# Mutating an antibody Fv against galactose-binding lectin l-1

The target is galactose-binding lectin l-1 from Anguilliformes: MDFVEVKNLIMKSGMELKVNGVFNANPERFSINVGHSTEEIAVHVDVRFSYLSDKRQLIINHKTGDAWQEEQRDARFPFTAGQAFQVSVVFNFDTFDIYLPDGQVAHFTNHLGAQEYKYIFFVGDATVKNISVNVADKPTKR

The starting Fv, numbered sequentially along each chain: VH: QVQLVQSGAEVKKPGASVKVSCKAFGYTSTSYHMHWVRQAPGQGLEWVGWISDDGDKTNYAQKFQGRVTMTRDTSISTAYMELSRLRSDDTAVYYCARDNGIFFYLDIWGQGTMVTVSS VL: DIQMTQSPSSVSASVGDRVTIACRASESVNRFLNWYQQRPGKAPQLLIYAGTYLKSGVPSRFSGSGSGTDFTLTINSLQPEDFATYYCQQVYRNSLTFGGGTKLEIK

This is the structural model for those sequences.
Amino acid sequence: MDFVEVKNLIMKSGMELKVNGVFNANPERFSINVGHSTEEIAVHVDVRFSYLSDKRQLIINHKTGDAWQEEQRDARFPFTAGQAFQVSVVFNFDTFDIYLPDGQVAHFTNHLGAQEYKYIFFVGDATVKNISVNVADKPTKR
Amino acid sequence: QVQLVQSGAEVKKPGASVKVSCKAFGYTSTSYHMHWVRQAPGQGLEWVGWISDDGDKTNYAQKFQGRVTMTRDTSISTAYMELSRLRSDDTAVYYCARDNGIFFYLDIWGQGTMVTVSS
Amino acid sequence: DIQMTQSPSSVSASVGDRVTIACRASESVNRFLNWYQQRPGKAPQLLIYAGTYLKSGVPSRFSGSGSGTDFTLTINSLQPEDFATYYCQQVYRNSLTFGGGTKLEIK
């Protein structure tokens, strides 16, 4: 289980966070987080192989006021233990678009409402190999 | 204000069972794991186990496997821990505590329930 | 299983002192180590999470350091309300383990 922080990378509207990693052989969960801090999270993308009552479940949420908010559950789970993956998070001021390894997209509202986010972190059972934040070359919604 | 309120102190004889309740206030309990941690008089903290947010999954410390049952009634935001075949060394304060997910820290604790097992 | 060794088991200090408490894991826990304060007759309260992060509302005289196997909790300028027992805690395979505790007594 690993904790990786990225400081000094800014997510503004129209930017894409691209994450390349490799899941551990027997992973329980791995999350990609964009926000202001470990306790103020605009988008939490949680890949649950086996965590809480969940098995092979994608969870998207946000955290504010020291509390998790309403979970968005996605039945699509294009993730494989022990294998490489790529996930992209595209920030469009009103929404986050999460591009899954199979090319499908999950949508999540920017509930915190900020125009930029300066804190990115990863927690769980994967090794993050490469990250980049660039102007998105994927379609943006606004 | 967010808080966990536990049931009152219990006095039991060896061989009996005890069931402790933990009611959550000020947040939606369906988004959090509930842990139980005990502390014998003058001793350190000992993790007993956790129950999942919907009550479908439990994980017990090996020491308690076969004697502890954790349940949850999400409609009244209440978690329960039942310990059977009580022994004198089960005398302890039993705490419920909320798991805040990412870092496995327990951020909100109940006030504790004293369970006394005396012969 | 991961074993936690906490030292010292007790310490006496004066108001204004700097106190350091150590926690050692038998295997690397990365940064997944948390610190709690327990005042007499009270439930534990979270102080530090992920080795180094101060929980909201905790005074800045508390700090955590370390990663891997060796962690410390430091209290700068000890106050009368800091006399308590301190516990480290980690997770292994979704199971929690606490250190044995360090009782801090104020002279």
């Amino acid at each position: 289980m690993d904790f990786v922080e990225v400081k000094n990378l800014i997510m503004k509207s129209g930017m894409e966070l691209k994450v390349n990693g490799v899941f551990n052989a027997n992973p329980e969960r791995f999350s990609i987080n964009v926000g202001h801090s470990t306790e103020e999270i605009a988008v939490h993308v949680d890949v649950r192989f086996s965590y809480l009552s969940d098995k092979r479940q994608l969870i998207i949420n946000h955290k504010t006021g020291d509390a998790w908010q309403e979970e968005q559950r996605d039945a699509r789970f294009p993730f494989t233990a022990g294998q490489a993956f790529q996930v992209s998070v595209v920030f469009n001021f009103d929404t986050f678009d999460i591009y899954l390894p199979d090319g499908q997209v999950a949508h999540f509202t920017n509930h915190l409402g900020a125009q930029e986010y300066k804190y990115i972190f990863f927690v769980g059972d994967a090794t993050v190999k490469n990250i980049s934040v660039n102007v998105a070359d994927k379609p943006t919604k606004r | 204000q967010v808080q966990l309120v536990q049931s009152g102190a219990e006095v039991k004889k060896p061989g009996a069972s005890v069931k402790v309740s933990c009611k959550a206030f000020g947040y939606t309990s369906t988004s959090y794991h509930m842990h139980w941690v005990r502390q014998a008089p003058g001793q350190g903290l000992e993790w007993v186990g956790w129950i999942s947010d919907d009550g479908d999954k439990t994980n017990y410390a090996q020491k308690f496997q076969g004697r502890v049952t954790m349940t949850r009634d999400t409609s009244i935001s209440t978690a329960y821990m039942e310990l059977s075949r009580l022994r004198s060394d089960d005398t302890a304060v039993y705490y419920c505590a909320r798991d805040n997910g990412i870092f496995f820290y327990l951020d909100i604790w109940g006030q504790g329930t004293m369970v006394t097992v005396s012969s | 299983d991961i074993q936690m060794t906490q030292s010292p088991s007790s310490v006496s200090a004066s108001v204004g002192d700097r106190v350091t408490i150590a926690c050692r894991a038998s295997e690397s826990v990365n940064r997944f180590l948390n610190w709690y304060q327990q005042r007499p007759g009270k439930a534990p309260q979270l102080l530090i999470y992920a080795g180094t992060y101060l929980k909201s509302g905790v005074p800045s005289r508390f700090s955590g350091s370390g990663s891997g196997t060796d962690f410390t909790l430091t209290i700068n300028s000890l106050q009368p309300e800091d006399f308590a027992t301190y516990y480290c805690q980690q997770v292994y395979r979704n199971s929690l383990t606490f250190g044995g505790g360090t009782k801090l007594e104020i002279k």

Every structure and every change in binding described here is a computed prediction, and none has been measured.

1. What's the verdict on light-chain F32V? Result: Unfavourable, with weaker predicted binding. In CDR-L1, the phenylalanine ring lies against target M1, D2, F3 and V123, whereas valine reaches only M1. Heavy-chain D53 also loses its hydrogen bond to target S53. Valine is probably too short to cover this largely nonpolar patch, and the starting design remains the template.

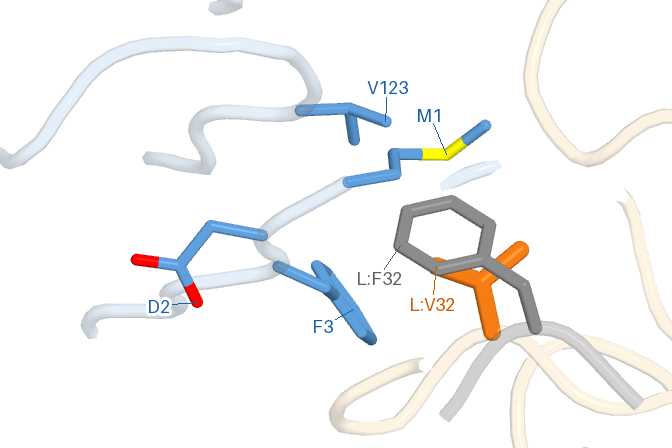
Light-chain F32V, with the old side chain in gray, the new one in orange, and target M1, D2, F3 and V123 in blue. Only one of the repeated predictions is pictured each time, with dashes for its possible hydrogen bonds; the description keeps to bonds found in a majority of the models.

2. Does heavy-chain Y105L make this binder stickier to the target? Result: No, it is predicted to be about equally sticky. This CDR-H3 tyrosine only grazes target K63, and leucine finds no lasting partner, so there seems little at stake. Elsewhere, light-chain Y92 meets target M1, while light-chain N94 loses its hydrogen bond to target E28. The template is unchanged.

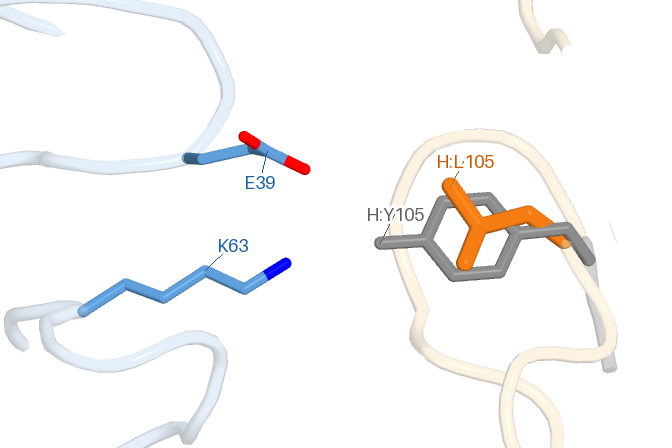
Heavy-chain Y105L with target E39 and K63.

3. Does light-chain Y53H make this a weaker binder of the target? Result: No, a stronger one in the prediction. The CDR-L2 tyrosine rests against target F3 and E5 and hydrogen-bonds to E5 and Y119. Histidine keeps just the F3 contact and the E5 bond, while heavy-chain D53 gains contact with target L52. A smaller polar ring may fit more comfortably, but the contacts do not clearly explain the gain. This design becomes the template.

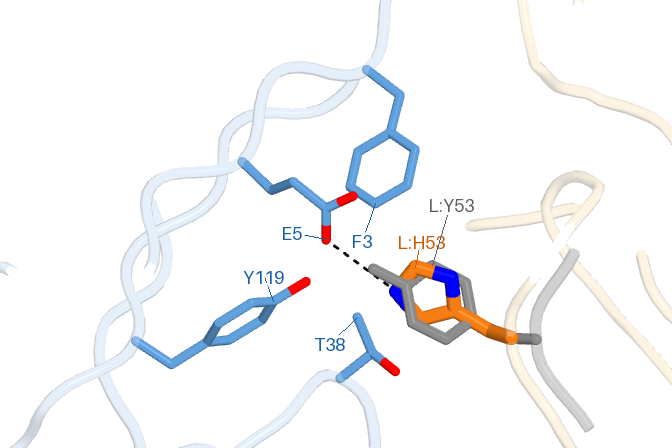
Light-chain Y53H with target F3, E5, T38 and Y119.

4. Is binding lost with light-chain N30F? Result: Yes, predicted binding declines. The CDR-L1 asparagine hydrogen-bonds to target D2, which phenylalanine merely brushes, and the bond from light-chain N94 to target E28 also disappears. A nonpolar ring is probably a poor substitute for an amide beside a carboxylate. The mutation is dropped.

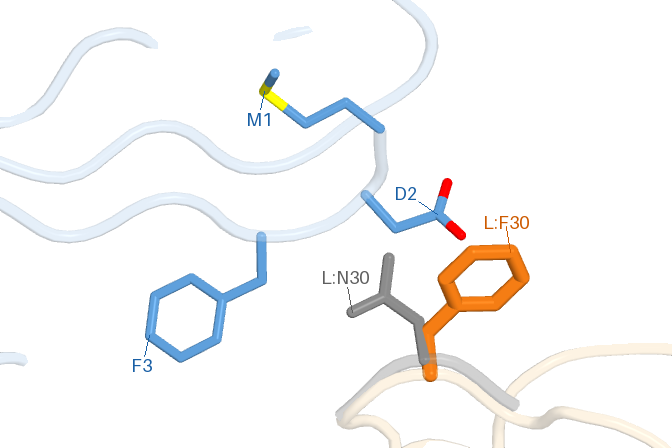
Light-chain N30F with target M1, D2 and F3.

5. What's the verdict on heavy-chain S52Y with light-chain R31L? Result: Unfavourable, with far weaker predicted binding. In CDR-H2, tyrosine extends serine's contact with target L52 to S53, but heavy-chain D53 and D54 lose their hydrogen bonds to target S53, and D53 parts from L52. In CDR-L1, leucine still touches target F3 but cannot form arginine's salt bridge with E5. Crowding in one loop and lost charge in the other may both matter, and this round cannot separate them. Neither mutation is kept.

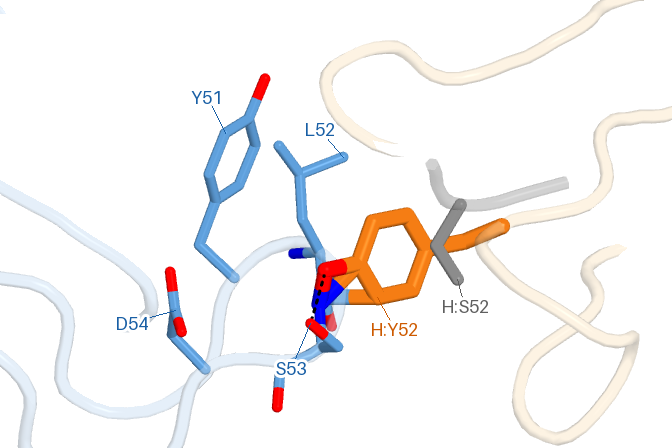
Heavy-chain S52Y with target Y51, L52, S53 and D54.

6. Do heavy-chain D53L and light-chain R31K make this binder stickier to the target? Result: No, it is expected to be less sticky. The CDR-H2 aspartate touches target L52 and hydrogen-bonds to S53, and leucine does neither. Lysine stays against target F3 but loses the E5 salt bridge, suggesting that arginine's reach and forked tip matter as well as its charge. Heavy-chain D54 also approaches the like-charged target D54, and heavy-chain K57 loses its bond to target S50. Either mutation could be responsible, and the template stands.

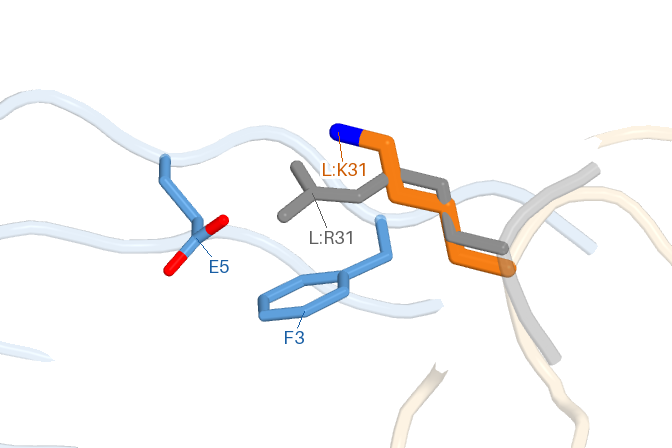
Light-chain R31K with target F3 and E5.

7. Do heavy-chain I102L and light-chain R31G make this a weaker binder of the target? Result: Yes, weaker as modelled. The CDR-H3 isoleucine nestles among target H44, W68, F121 and V123, of which leucine retains W68 and F121. Glycine gives up arginine's hold on target F3 and E5, and light-chain N30 loses its bond to target D2. The missing salt bridge is again a suspect, though the mutations are not separated. Both are set aside.

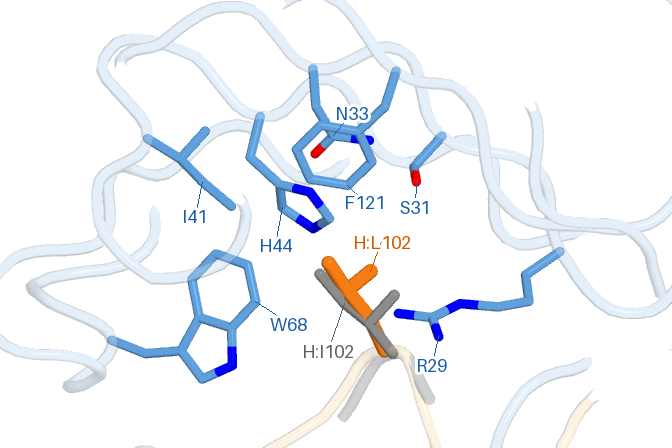
Heavy-chain I102L with target residues including H44, W68 and F121.

8. Is binding lost with heavy-chain D54A and K57E? Result: No, it's predicted to be preserved. Both sit in CDR-H2. Alanine gives up a hydrogen bond to target S53, but heavy-chain D56 supplies one instead. Glutamate trades lysine's bond to target S50 for a salt bridge with target K55. The losses and gains appear to cancel, and the template stays as it is.

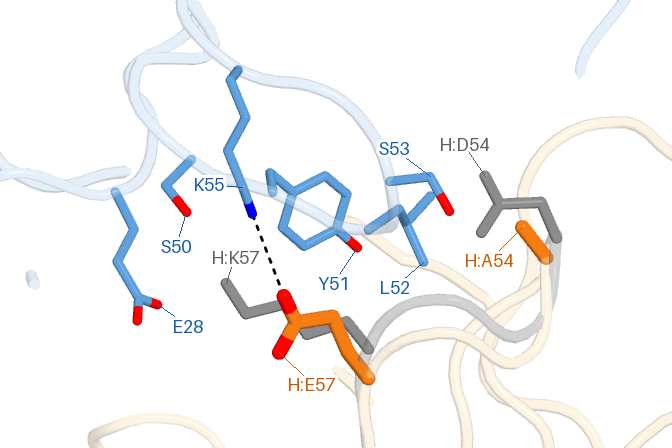
Heavy-chain K57E and D54A with target residues including S50, S53 and K55.

9. What's the verdict on heavy-chain D107N with light-chain F32W? Result: Neutral. Computed binding is about unchanged. In CDR-H3, asparagine replaces a like-charge encounter with target D66 by a hydrogen bond. Tryptophan covers target M1, F3 and V123 much as phenylalanine does, but misses D2. Hydrogen bonds vanish from heavy-chain D54 to target S53, light-chain N30 to target D2, and light-chain Y49 to target E39, perhaps offsetting the relief of repulsion. Neither mutation enters the template.

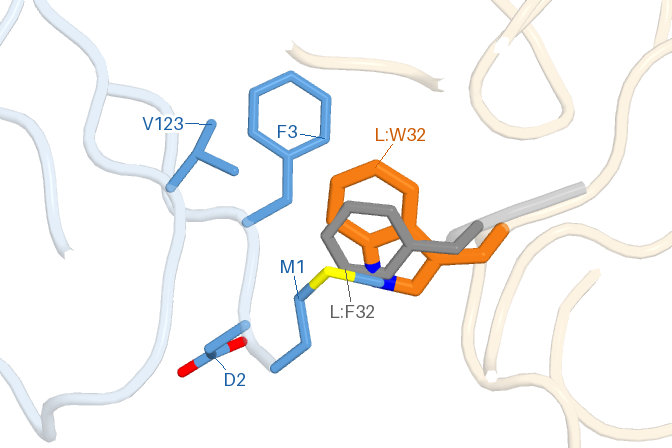
Light-chain F32W with target M1, D2, F3 and V123.

10. Do heavy-chain N100D and I102L make this binder stickier to the target? Result: Yes, it is predicted to be stickier. In CDR-H3, asparagine only skims target K63 and W68, whereas aspartate hydrogen-bonds through its backbone to W68, and its charge may suit the nearby lysine. Leucine again keeps target W68 and F121 while losing H44 and V123, and heavy-chain Y105 loses a bond to target D66. Neither mutation is tested alone, so the credit belongs to the pair, and both join the template.

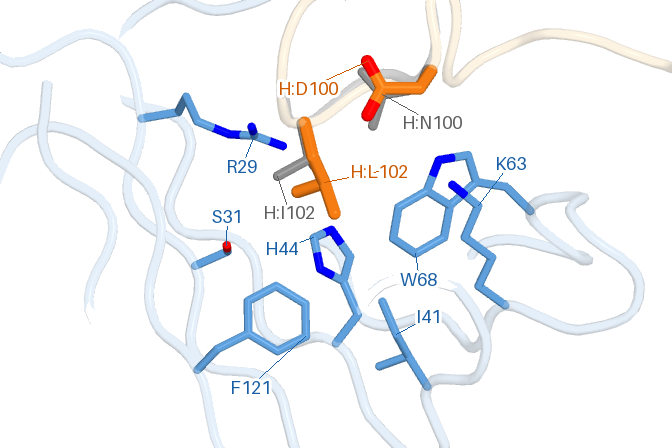
Heavy-chain I102L and N100D with target residues including H44, K63, W68 and F121.

11. Do heavy-chain T30Y and light-chain H53K make this a weaker binder of the target? Result: No, predicted binding is essentially unchanged. In CDR-H1, tyrosine exchanges threonine's hydrogen bond to target E71 for glancing contact with L52 and E71. Lysine stays on target F3, forms a salt bridge with E5 and bonds to Y119, but sits near the positive target K7. Those gains may be balanced by the repulsion and the lost bond. The template does not change.

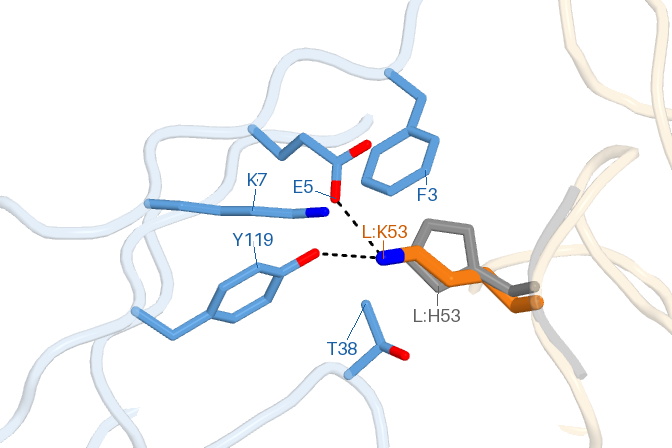
Light-chain H53K with target F3, E5, K7, T38 and Y119.

12. Is binding lost with heavy-chain F104L? Result: No, it's preserved in the prediction. This CDR-H3 phenylalanine leans on target Y51, which leucine scarcely reaches. Meanwhile heavy-chain F103 meets target F121, light-chain Y92 meets target M1, and light-chain N94 loses its bond to target E28. The ring seems dispensable, but with no clear gain the template keeps it.

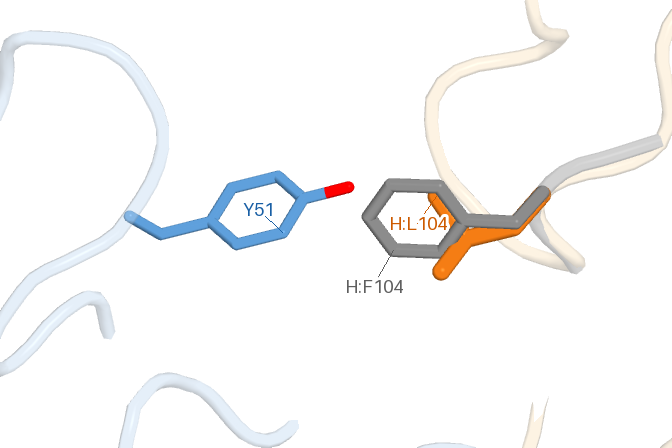
Heavy-chain F104L with target Y51.

13. What's the verdict on heavy-chain Y32E and F104Y? Result: Neutral, with modelled binding about the same. The CDR-H1 tyrosine lies against target W68 and bonds to its backbone, while glutamate only brushes L52 and W68. The new CDR-H3 tyrosine has faint contact with target M1 and Y51, and heavy-chain S31 parts from target W68. The contacts do not explain why these losses cost so little. Neither mutation is carried forward.

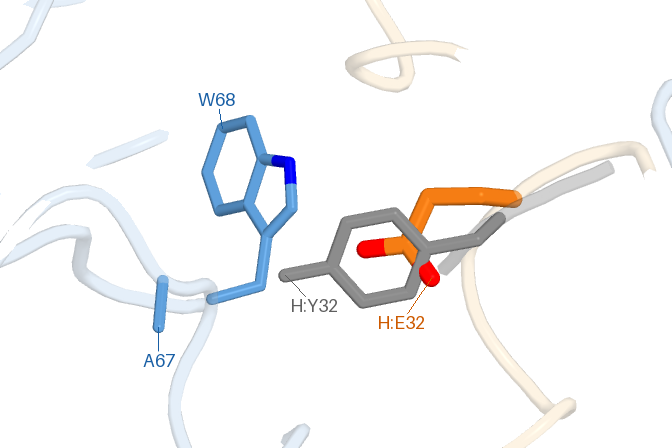
Heavy-chain Y32E with target A67 and W68.

14. Do light-chain Y49Q and K55Q make this binder stickier to the target? Result: No, it is predicted to be far less sticky. At framework position 49, glutamine preserves the hydrogen bonds to target T38 and E39 but lacks the ring's close fit against them. In CDR-L2, removing lysine ends the salt bridges with target E39 and D66. Among other shifts, light-chain H53 leaves target F3, and heavy-chain K57 and G101 lose bonds to target S50 and Y51. Neutral amides apparently serve this acidic patch poorly, though each mutation's share is unknown. Both are discarded.

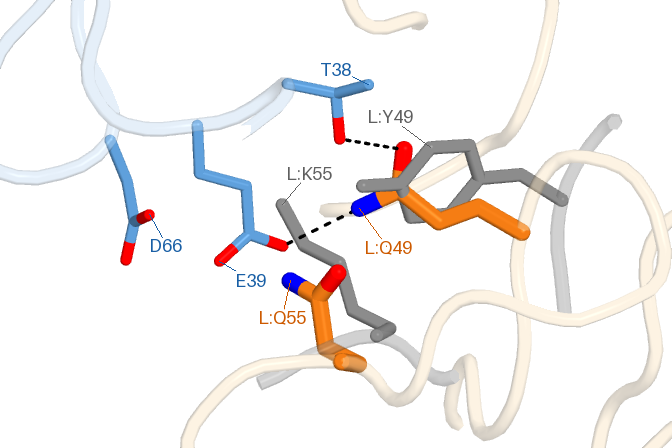
Light-chain Y49Q and K55Q with target T38, E39 and D66.

15. Do heavy-chain G101Y and F104L make this a weaker binder of the target? Result: No, it is computed to be a stronger one. The CDR-H3 glycine offers only backbone hydrogen bonds to target R29 and Y51. Tyrosine keeps these, bonds to target H44 and settles among Y51, L52 and W68, probably filling empty space. Heavy-chain L102 gains a backbone bond to target R29, and CDR-H1 rearranges its contacts. Leucine at 104 again loosens the hold on target Y51. Since F104L alone is neutral on the same template in round 12, G101Y is the likely source of the gain. Both enter the template.

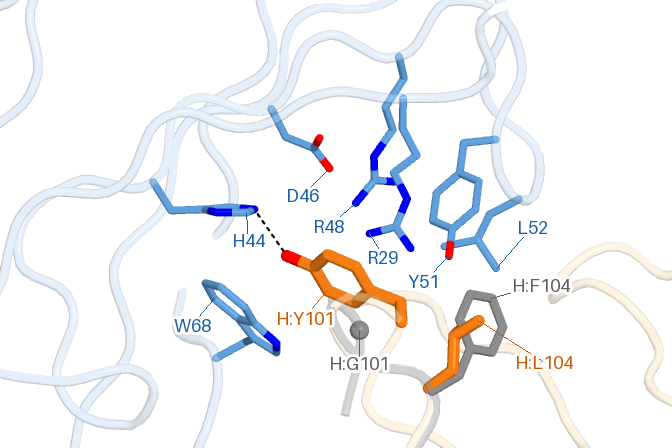
Heavy-chain G101Y and F104L with target residues including R29, H44, Y51, L52 and W68.

16. Is binding lost with heavy-chain D100L? Result: Yes, predicted binding declines sharply. Aspartate makes only light contact with target K63 and W68, while leucine presses against W68. Heavy-chain Y101 gains contacts, including a bond to target D46, but loses its backbone bond to target R29. Heavy-chain T30 loses its bond to the backbone of target Q69, and heavy-chain Y32 leaves target W68. Direct contacts hardly explain so large a drop, which may reflect the loss of a polar, negative group near target K63. The template keeps aspartate.

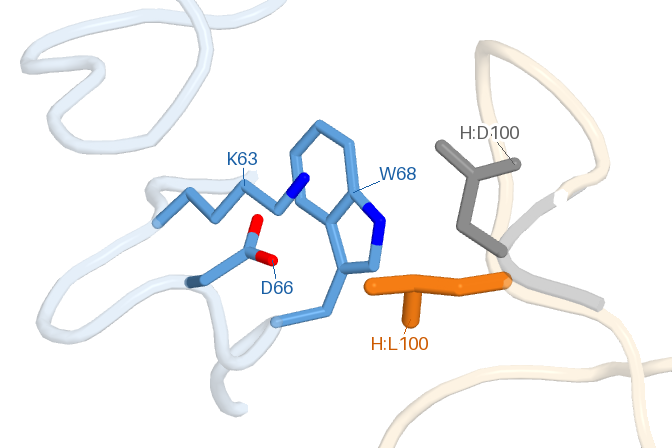
Heavy-chain D100L with target K63, D66 and W68.

The best design overall is the template from round 15, which is predicted to bind far better than the start and has a confidently modelled interface. It carries light-chain Y53H and heavy-chain N100D, G101Y, I102L and F104L.

Its sequence: VH: QVQLVQSGAEVKKPGASVKVSCKAFGYTSTSYHMHWVRQAPGQGLEWVGWISDDGDKTNYAQKFQGRVTMTRDTSISTAYMELSRLRSDDTAVYYCARDDYLFLYLDIWGQGTMVTVSS VL: DIQMTQSPSSVSASVGDRVTIACRASESVNRFLNWYQQRPGKAPQLLIYAGTHLKSGVPSRFSGSGSGTDFTLTINSLQPEDFATYYCQQVYRNSLTFGGGTKLEIK

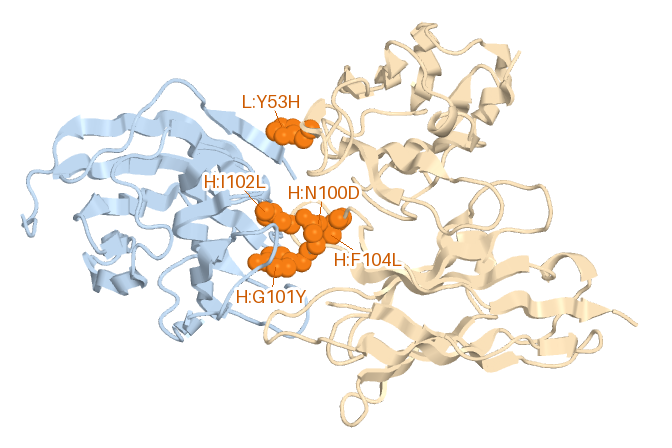
The whole final complex, with the target in pale blue, the binder in pale orange and the side chains that differ from the start as orange spheres.

So what does this target want from a binder? In the heavy-chain CDR-H3, the predictions favour aspartate at 100 near target K63, tyrosine at 101 among target H44, Y51, L52 and W68, and hydrophobic residues at 102 and 103 over target F121 and V123. Heavy-chain positions 104 and 105 tolerate leucine.

On the light-chain side, they favour a hydrogen-bonding residue at 30 for target D2, arginine at 31 for target E5, an aromatic ring at 32 over the target's N-terminus, and histidine over tyrosine at 53. Light-chain Y49 and K55 are best kept together, offering a ring and a positive charge to target T38, E39 and D66.

The predictions argue against leucine at heavy-chain 100, phenylalanine at light-chain 30 and a small side chain at light-chain 32. More tentatively, since the evidence comes from paired mutations, they discourage replacing light-chain R31 or putting bulky or nonpolar residues at heavy-chain 52 and 53, beside target L52 and S53.